Designing a Minibinder Against a Leptospira PIN Domain Nuclease

The binder covers a mostly helical surface of a PIN domain nuclease from Leptospira stimsonii, where a hydrophobic patch is bordered by acidic residues, a loop and a lysine. All structures and binding outcomes here are predicted by computation, and none is measured.

Target sequence: MSRIILDSSVWIEYLGNSNSSIAAKVDELIDAENVYTNDLILSELVPFLKIRKQSKIISSLEAIERFSLKIDWNQIIEYQVSNLKNGINKVGIPDLIIAQNVVQNKAILFTLDKHFKLMSKNIKLKIY

Starting binder sequence: SEELSEEELKQVLRLIRILMRLGKIKSLKVALKILEDMYKEAKNPEIKKKIKKYIEEVKEKLKKYEEEDDDEEEEED

Predicted starting complex, target first:
């Protein structure tokens, strides 16, 4: 049984397009694995949910167990250096912090964002 | 006060499954409160029955945890 983190891209698709192939994949994952989040991912999602007044969804997301953000800034710099050396550009600091959190907690990231998939080739980031 | 759409109901119930799988007491208590609010707001009997099934499942998980705590805990004065 694995530790899975869904990033904002997957959450947005799941909550917005419940009949999509991605949503079906998330449903299967919820039945098979343990899902975690972190404060950065929640901070990306909750503002839009508050504007839409989706309080029960917000409360449910906020009850999911979070991996604490323990930021090692030297490693964030080295991640970006490694990305640039491998031709991976325009990766924002929030995505690097998410990647670090996933690696630190021996988790697997489920994402639709190509930047994470590209980074998994040169850092120890596992993609679901 | 307002009944959830069928889509919103599905989404909340799937999130409740995440909370139930992890089994943390705090998360289960939040799940129960959300489900009880949904039960009070629902008007469709089939939807109420579905929500009640989830309520019973969450209560059973909480009861199991409390029984384990009671086995370890002395009676307080």
């Amino acid at each position: 049984m694995s530790r899975i983190i869904l990033d904002s891209s997957v959450w947005i698709e799941y909550l917005g397009n419940s009949n999509s192939s991605i949503a079906a994949k998330v449903d299967e994952l919820i039945d098979a694995e343990n899902v975690y989040t972190n404060d950065l991912i929640l901070s990306e999602l909750v503002p839009f949910l508050k504007i839409r007044k989706q309080s029960k969804i917000i409360s449910s997301l906020e009850a999911i167990e979070r991996f604490s953000l323990k930021i090692d800034w030297n490693q964030i710099i080295e991640y970006q250096v490694s990305n640039l050396k491998n031709g991976i550009n325009k990766v924002g600091i929030p995505d690097l912090i998410i990647a670090q959190n996933v690696v630190q907690n021996k988790a697997i990231l489920f994402t639709l964002d190509k930047h994470f998939k590209l980074m998994s080739k040169n850092i120890k980031l596992k993609i679901y | 006060s307002e009944e959830l759409s069928e889509e919103e109901l599905k989404q909340v119930l799937r999130l409740i499954r995440i909370l139930m799988r992890l089994g943390k007491i705090k998360s289960l208590k939040v799940a129960l409160k959300i489900l009880e609010d949904m039960y009070k707001e629902a008007k469709n009997p089939e939807i109420k029955k579905k929500i009640k099934k989830y309520i019973e499942e969450v209560k059973e998980k909480l009861k199991k945890y409390e029984e384990e705590d009671d086995d370890e805990e002395e009676e307080e004065d």

The binder meets this surface mainly through its first two helices. Each variant is made from the running best and compared with it.

1. R21K edits a binder arginine that rests on target M1, A32 and E33 and hydrogen-bonds to the backbone of D31, A32 and E33. The binder is now predicted to bind more readily, and this becomes the running best. Lysine keeps the positive charge and the packing on M1 and E33 but loses those hydrogen bonds, so its contacts do not explain the gain.

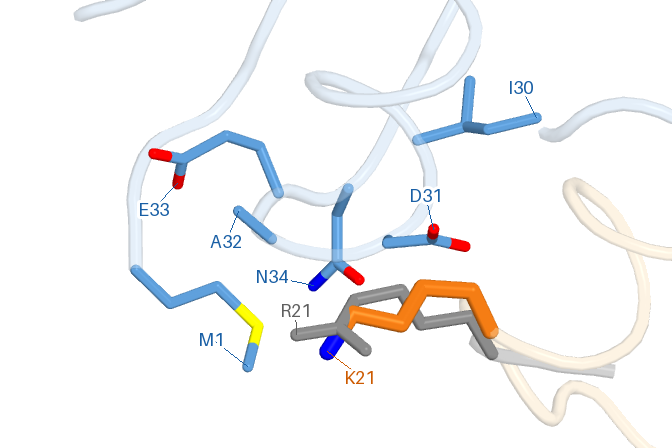
R21K near target M1, D31, A32 and E33, with the old side chain gray, the new one orange and target residues blue. The close-ups each come from a single predicted structure, whose polar contacts are dashed; a bond that most other predictions lack is treated as absent in the text.

2. V30T replaces a second-helix valine lying against target A63. Predicted affinity falls, and valine stays. Threonine still reaches A63, but binder I34 loses target K56. A hydroxyl is probably a poorer partner than a methyl for alanine.

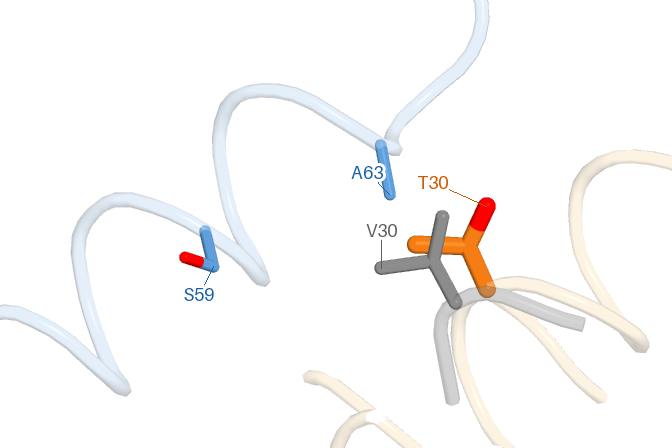
V30T beside target S59 and A63.

3. L15Y/R17I/L19M is examined next. Binder L15 sits among target W11, I57, S60 and L61, R17 pairs with target D31, and L19 covers target A63 and I64. Predicted binding is greatly diminished, and the edits are dropped. No reliable complex emerges. Tyrosine may crowd the hydrophobic patch, and isoleucine cannot form a salt bridge, but the effects cannot be separated.

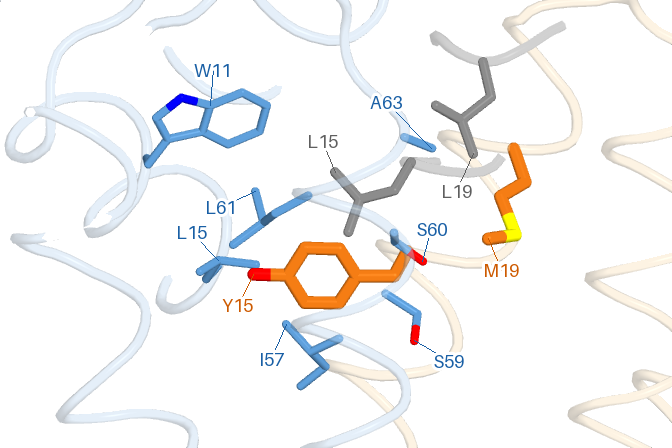
L15Y and L19M with target W11, I57, S60, L61 and A63.

4. Q11I/R14Q/D37E changes three binder residues. Q11 touches target L15 and hydrogen-bonds to the Y14 backbone, R14 contacts target Y14 and S18 and pairs with D27, and D37 grazes target K56. Expected affinity is higher, and all three carry forward. I11 lies against target L15 and I57, Q14 hydrogen-bonds to D27, and E37 remains marginal. Better hydrophobic cover with a polar partner retained for D27 may explain the gain, though no edit is isolated.

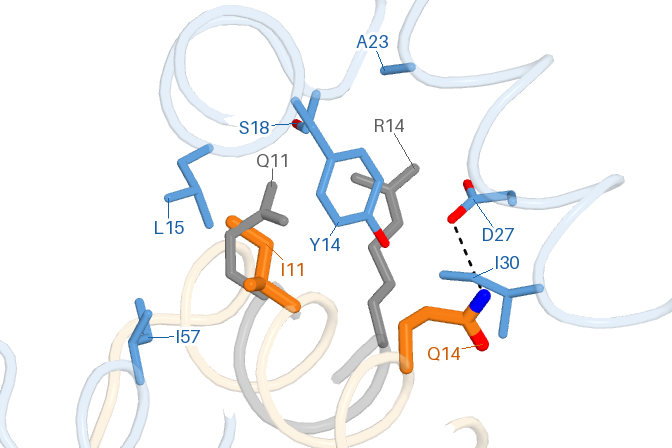
R14Q and Q11I with target Y14, L15, D27 and I57.

5. Q14L/M38Q replaces the binder's hydrogen-bond partner for target D27 and a methionine resting on target K56. The result is a much weaker predicted binder and is set aside. L14 touches target W11, Y14, V26, D27 and I30, and Q38 still meets K56, while binder I34 loses K56 and S59. Extra packing may not repay covering a carboxylate with a nonpolar group, though M38Q could also contribute.

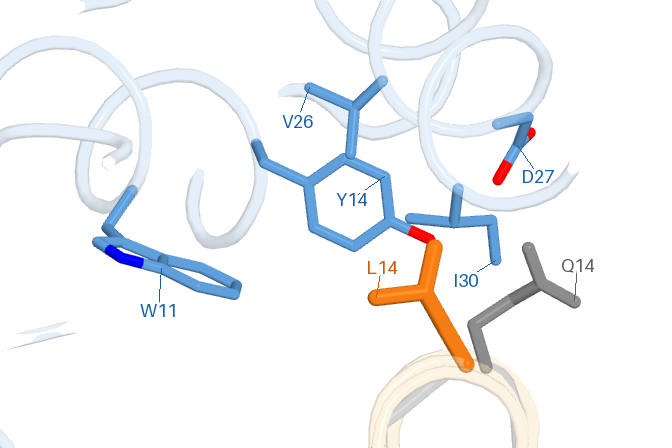
Q14L among target W11, Y14, V26, D27 and I30.

6. L4A/S27T/E37Y alters binder L4, which leans on target K56, S27, which hydrogen-bonds to the target A63 backbone, and E37, which skims K56. The prediction is far worse binding, so none is kept. A4 and Y37 make no lasting contact, T27 loses the hydrogen bond, and binder V30 leaves A63. Several peripheral supports seem to give way together.

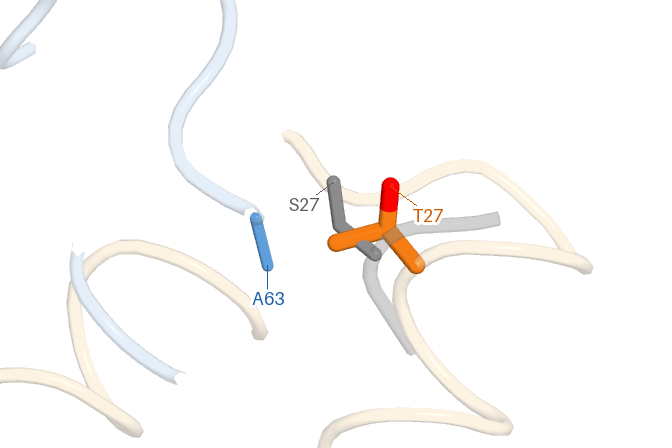
S27T beside target A63.

7. I18F/I34L edits binder I18, nestled against target I30, V35 and I64, and binder I34, which spans target K56, S59 and S60. The binder is predicted to bind far less readily, and both isoleucines stay. The complex is too uncertain to read. Both replacements are hydrophobic, so shape is the likely problem, perhaps the bulk of the ring.

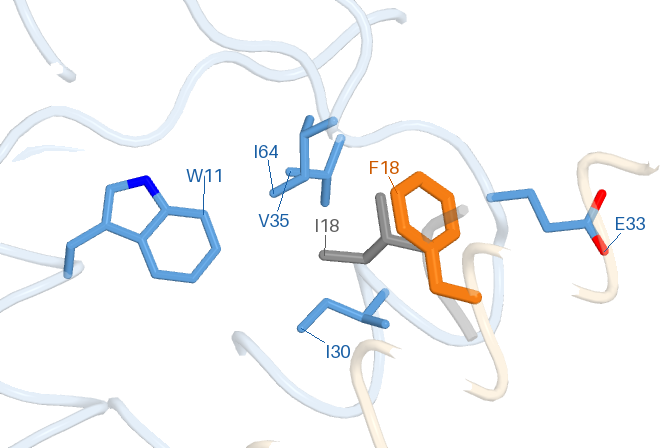
I18F with target W11, I30, V35 and I64.

8. R17K swaps the binder arginine paired with target D31. Predicted affinity stays about where it was, and the running best keeps arginine. Lysine forms the same salt bridge, suggesting that either positive group serves.

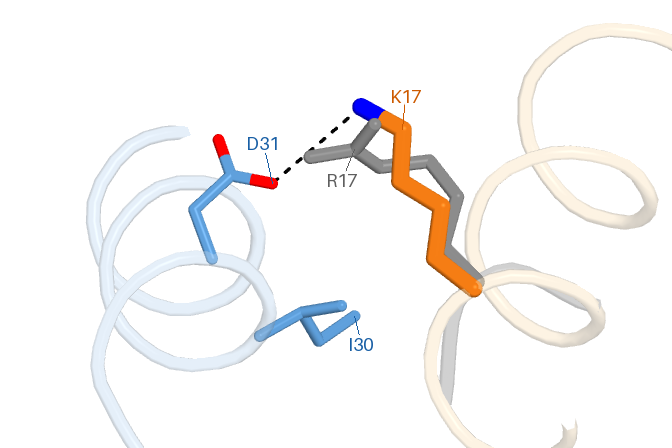
R17K beside target I30 and D31.

9. E7D/L22A/E37K changes binder E7 and E37, which only brush target S18 and K56 respectively, and L22, which lies on target N34 and Y36. Modelled binding is diminished, and the variant is dropped. D7 remains marginal, A22 loses steady contact, and K37 sits against K56. Lost packing and repulsion between the lysines are both plausible causes.

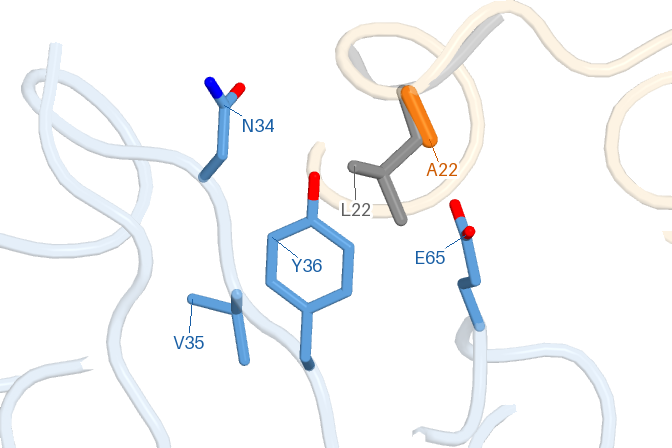
L22A with target N34, V35, Y36 and E65.

10. V12N replaces a binder valine resting on target K56. Expected affinity is lower, so valine remains. Asparagine only grazes K56 and I57, while binder I11 loses target I57 and binder L15 loses target L61. A polar group here apparently loosens the neighboring hydrophobic contacts.

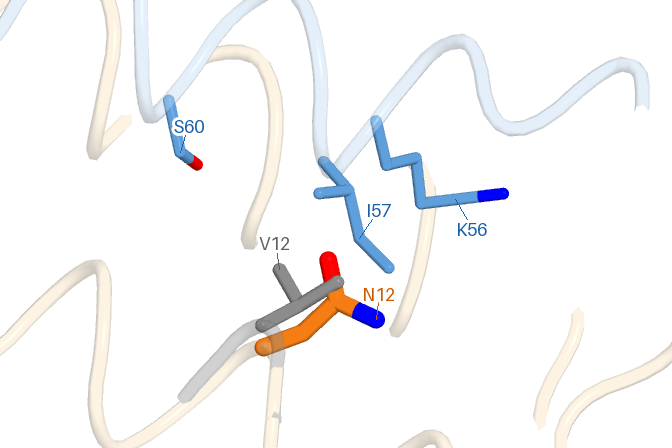
V12N near target K56, I57 and S60.

11. Q14H/L15V edits the binder glutamine bonded to target D27 and the leucine among target W11, I57, S60 and L61. This gives a much weaker predicted binder and is not kept. H14 hydrogen-bonds to both D27 and target Y14, while V15 touches S60, L61 and I64 but misses W11 and I57. Valine's shorter reach is the likelier cause, although histidine is not tested alone.

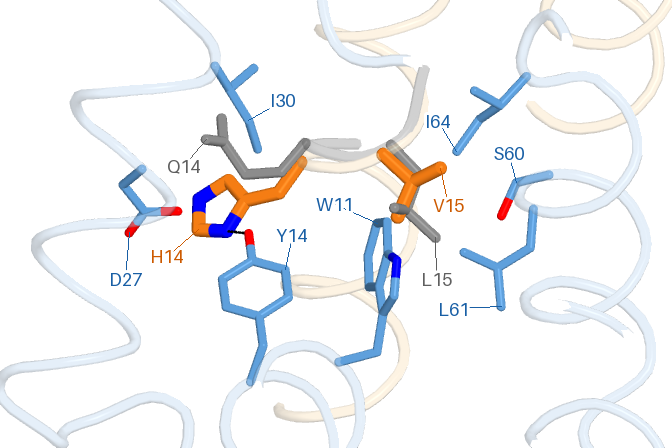
L15V and Q14H with target W11, Y14, D27, S60, L61 and I64.

12. I11V/I18V/L19K changes binder I11, on target L15 and I57, binder I18, on target I30, V35 and I64, and binder L19, on target A63 and I64. Far worse binding is predicted, and the running best stands. No dependable binding mode appears. Shortening two hydrophobic side chains and charging another probably undermines the core of the interface.

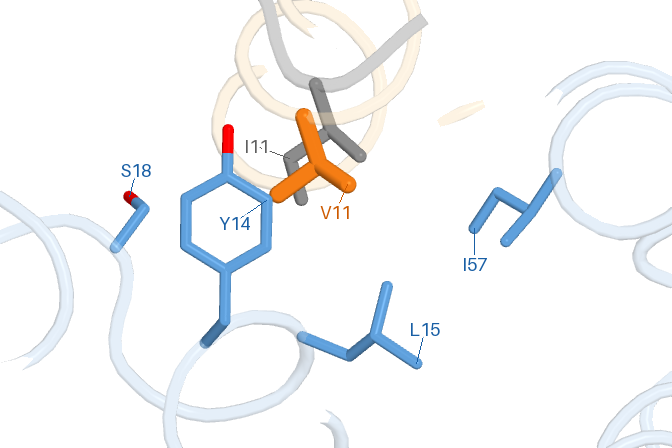
I11V with target Y14, L15, S18 and I57.

13. I18R alone replaces the binder isoleucine against target I30, V35 and I64. The binder is expected to bind far less readily, and the edit is discarded. It finds no convincing placement, probably because a long, charged side chain fits poorly in this nonpolar hollow. Here the loss belongs to position 18 itself.

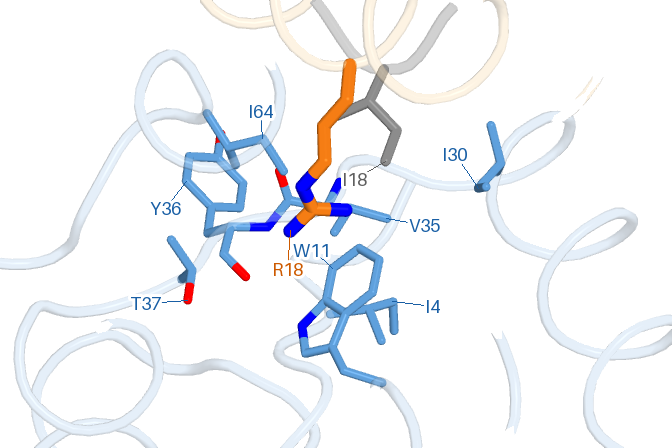
I18R, laid onto the earlier design's pose, with target W11, I30, V35 and I64.

14. I16L/K21D edits binder I16, which scarcely meets target S60, and K21, which now touches target M1 and E33 and hydrogen-bonds to the D31 backbone. Predicted affinity falls sharply, and neither edit is kept. The binder's position becomes uncertain. Aspartate cannot donate that hydrogen bond and would face acidic D31 and E33, making it the stronger suspect.

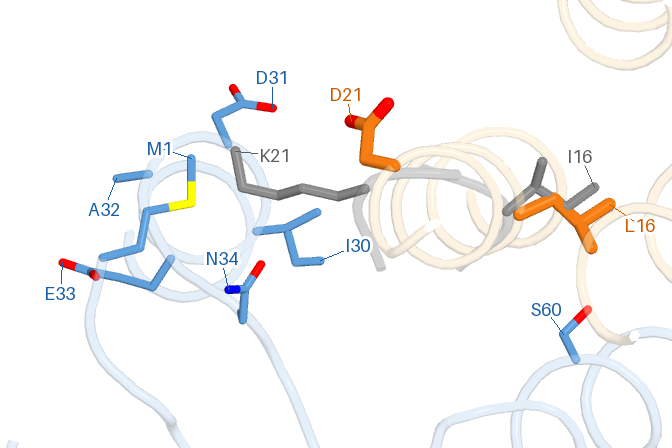
K21D and I16L, laid onto the earlier design's pose, with target M1, D31, E33 and S60.

15. K21I is examined alone, replacing the same lysine at target M1, D31 and E33. Predicted binding is greatly diminished, so lysine stays. Isoleucine merely rests on D31, without the hydrogen bond. Together with the arginine and aspartate variants, this suggests that the site favors a long, positive hydrogen-bond donor.

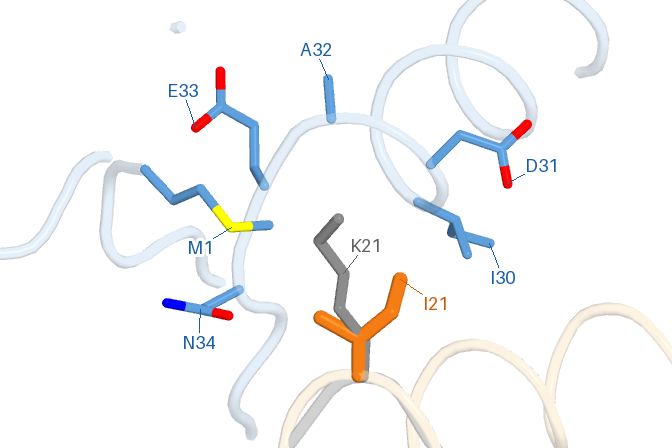
K21I near target M1, D31, A32 and E33.

16. I16F/L19A/E41Y changes binder I16, at the fringe of target S60, L19, over target A63 and I64, and E41, salt-bridged to target K56. Expected affinity is much lower, and the edits are dropped. No trustworthy complex forms. Added bulk at 16, lost packing at 19 and the missing charge at 41 could each contribute.

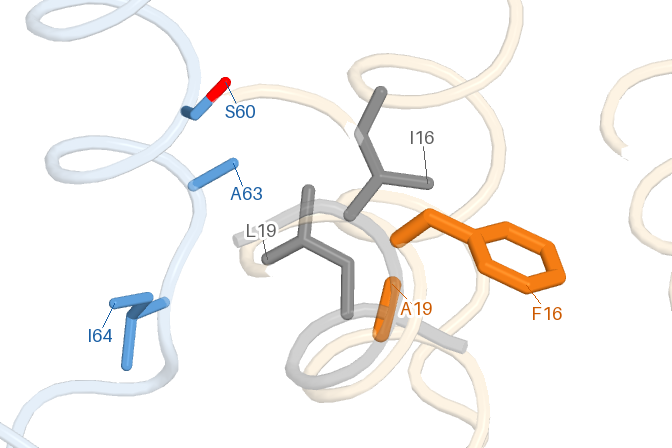
L19A and I16F, laid onto the earlier design's pose, with target S60, A63 and I64.

17. E6D/L19I edits binder E6, which has no lasting target contact, and L19, on target A63 and I64. The result is a tighter predicted binder and becomes the running best. D6 stays clear of the target, I19 lies on S60 and A63, and binder K21 gains a hydrogen bond to the target I30 backbone. Isoleucine's branching may fit this spot better, though an indirect effect of E6D is not excluded.

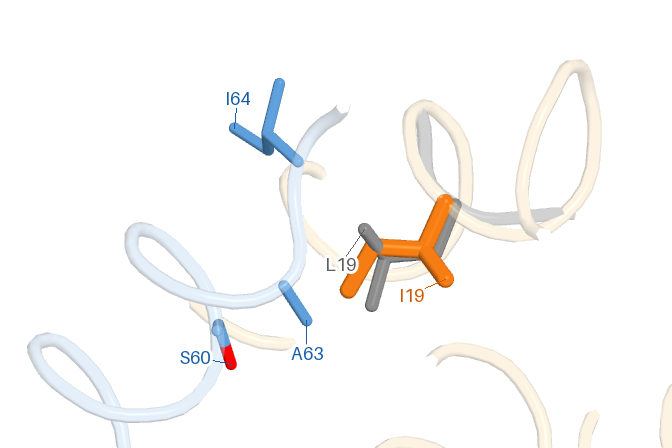
L19I with target S60, A63 and I64.

18. E57I replaces a glutamate on the binder's third helix that makes no steady target contact. Little change in binding is predicted, and the edit is not adopted. Isoleucine also stays off the target, which probably explains the indifference.

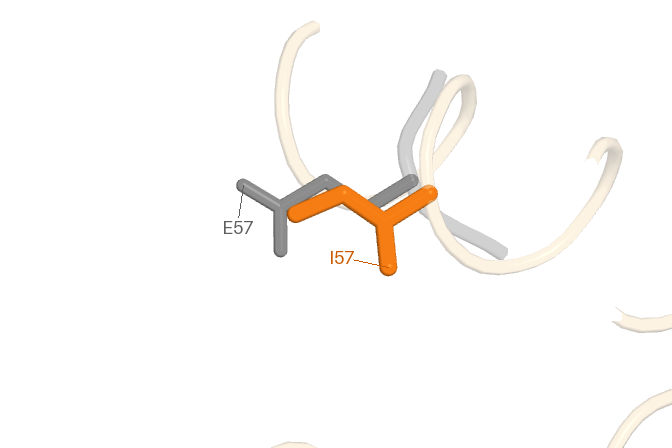
Close-up of E57I, with no target residue near enough to draw.

The overall best is variant 17, carrying E6D/Q11I/R14Q/L19I/R21K/D37E. It is predicted to bind far better than the starting design, with a confidently modelled interface.

Final binder sequence: SEELSDEELKIVLQLIRIIMKLGKIKSLKVALKILEEMYKEAKNPEIKKKIKKYIEEVKEKLKKYEEEDDDEEEEED

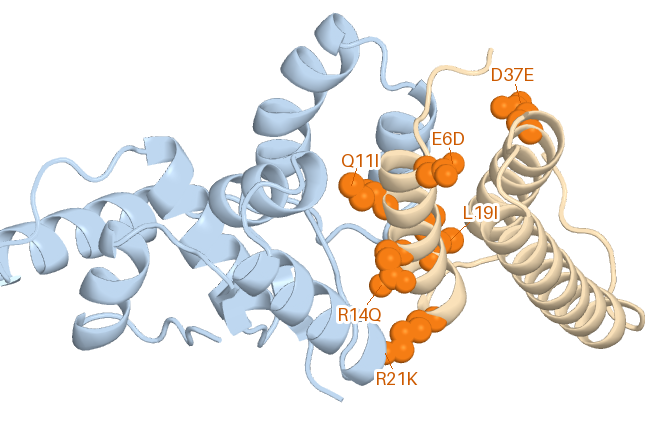
The final complex, with the target pale blue, the binder pale orange and side chains that differ from the start as orange spheres.

The predictions favor a closely fitted aliphatic core on the binder's first helix: leucine at 15 against target W11, I57 and L61, isoleucine at 18 against target I30, V35 and I64, and isoleucines at 11 and 19 on target L15 and A63 respectively. Binder V12, L22, V30 and I34 extend that cover. At the rim, they favor glutamine at 14 for target D27, arginine or lysine at 17 for target D31, and lysine at 21 for the target backbone from I30 to E33. The best design also keeps binder S27 bonded to target A63 and binder E41 paired with target K56.

The clearest things to avoid, each predicted from a single edit, are arginine at binder position 18, isoleucine at 21, and polar replacements for the valines at 12 and 30. Combined edits also argue, less directly, against aromatic or shortened side chains in the core, an acid at 21, and a positive charge beside target K56.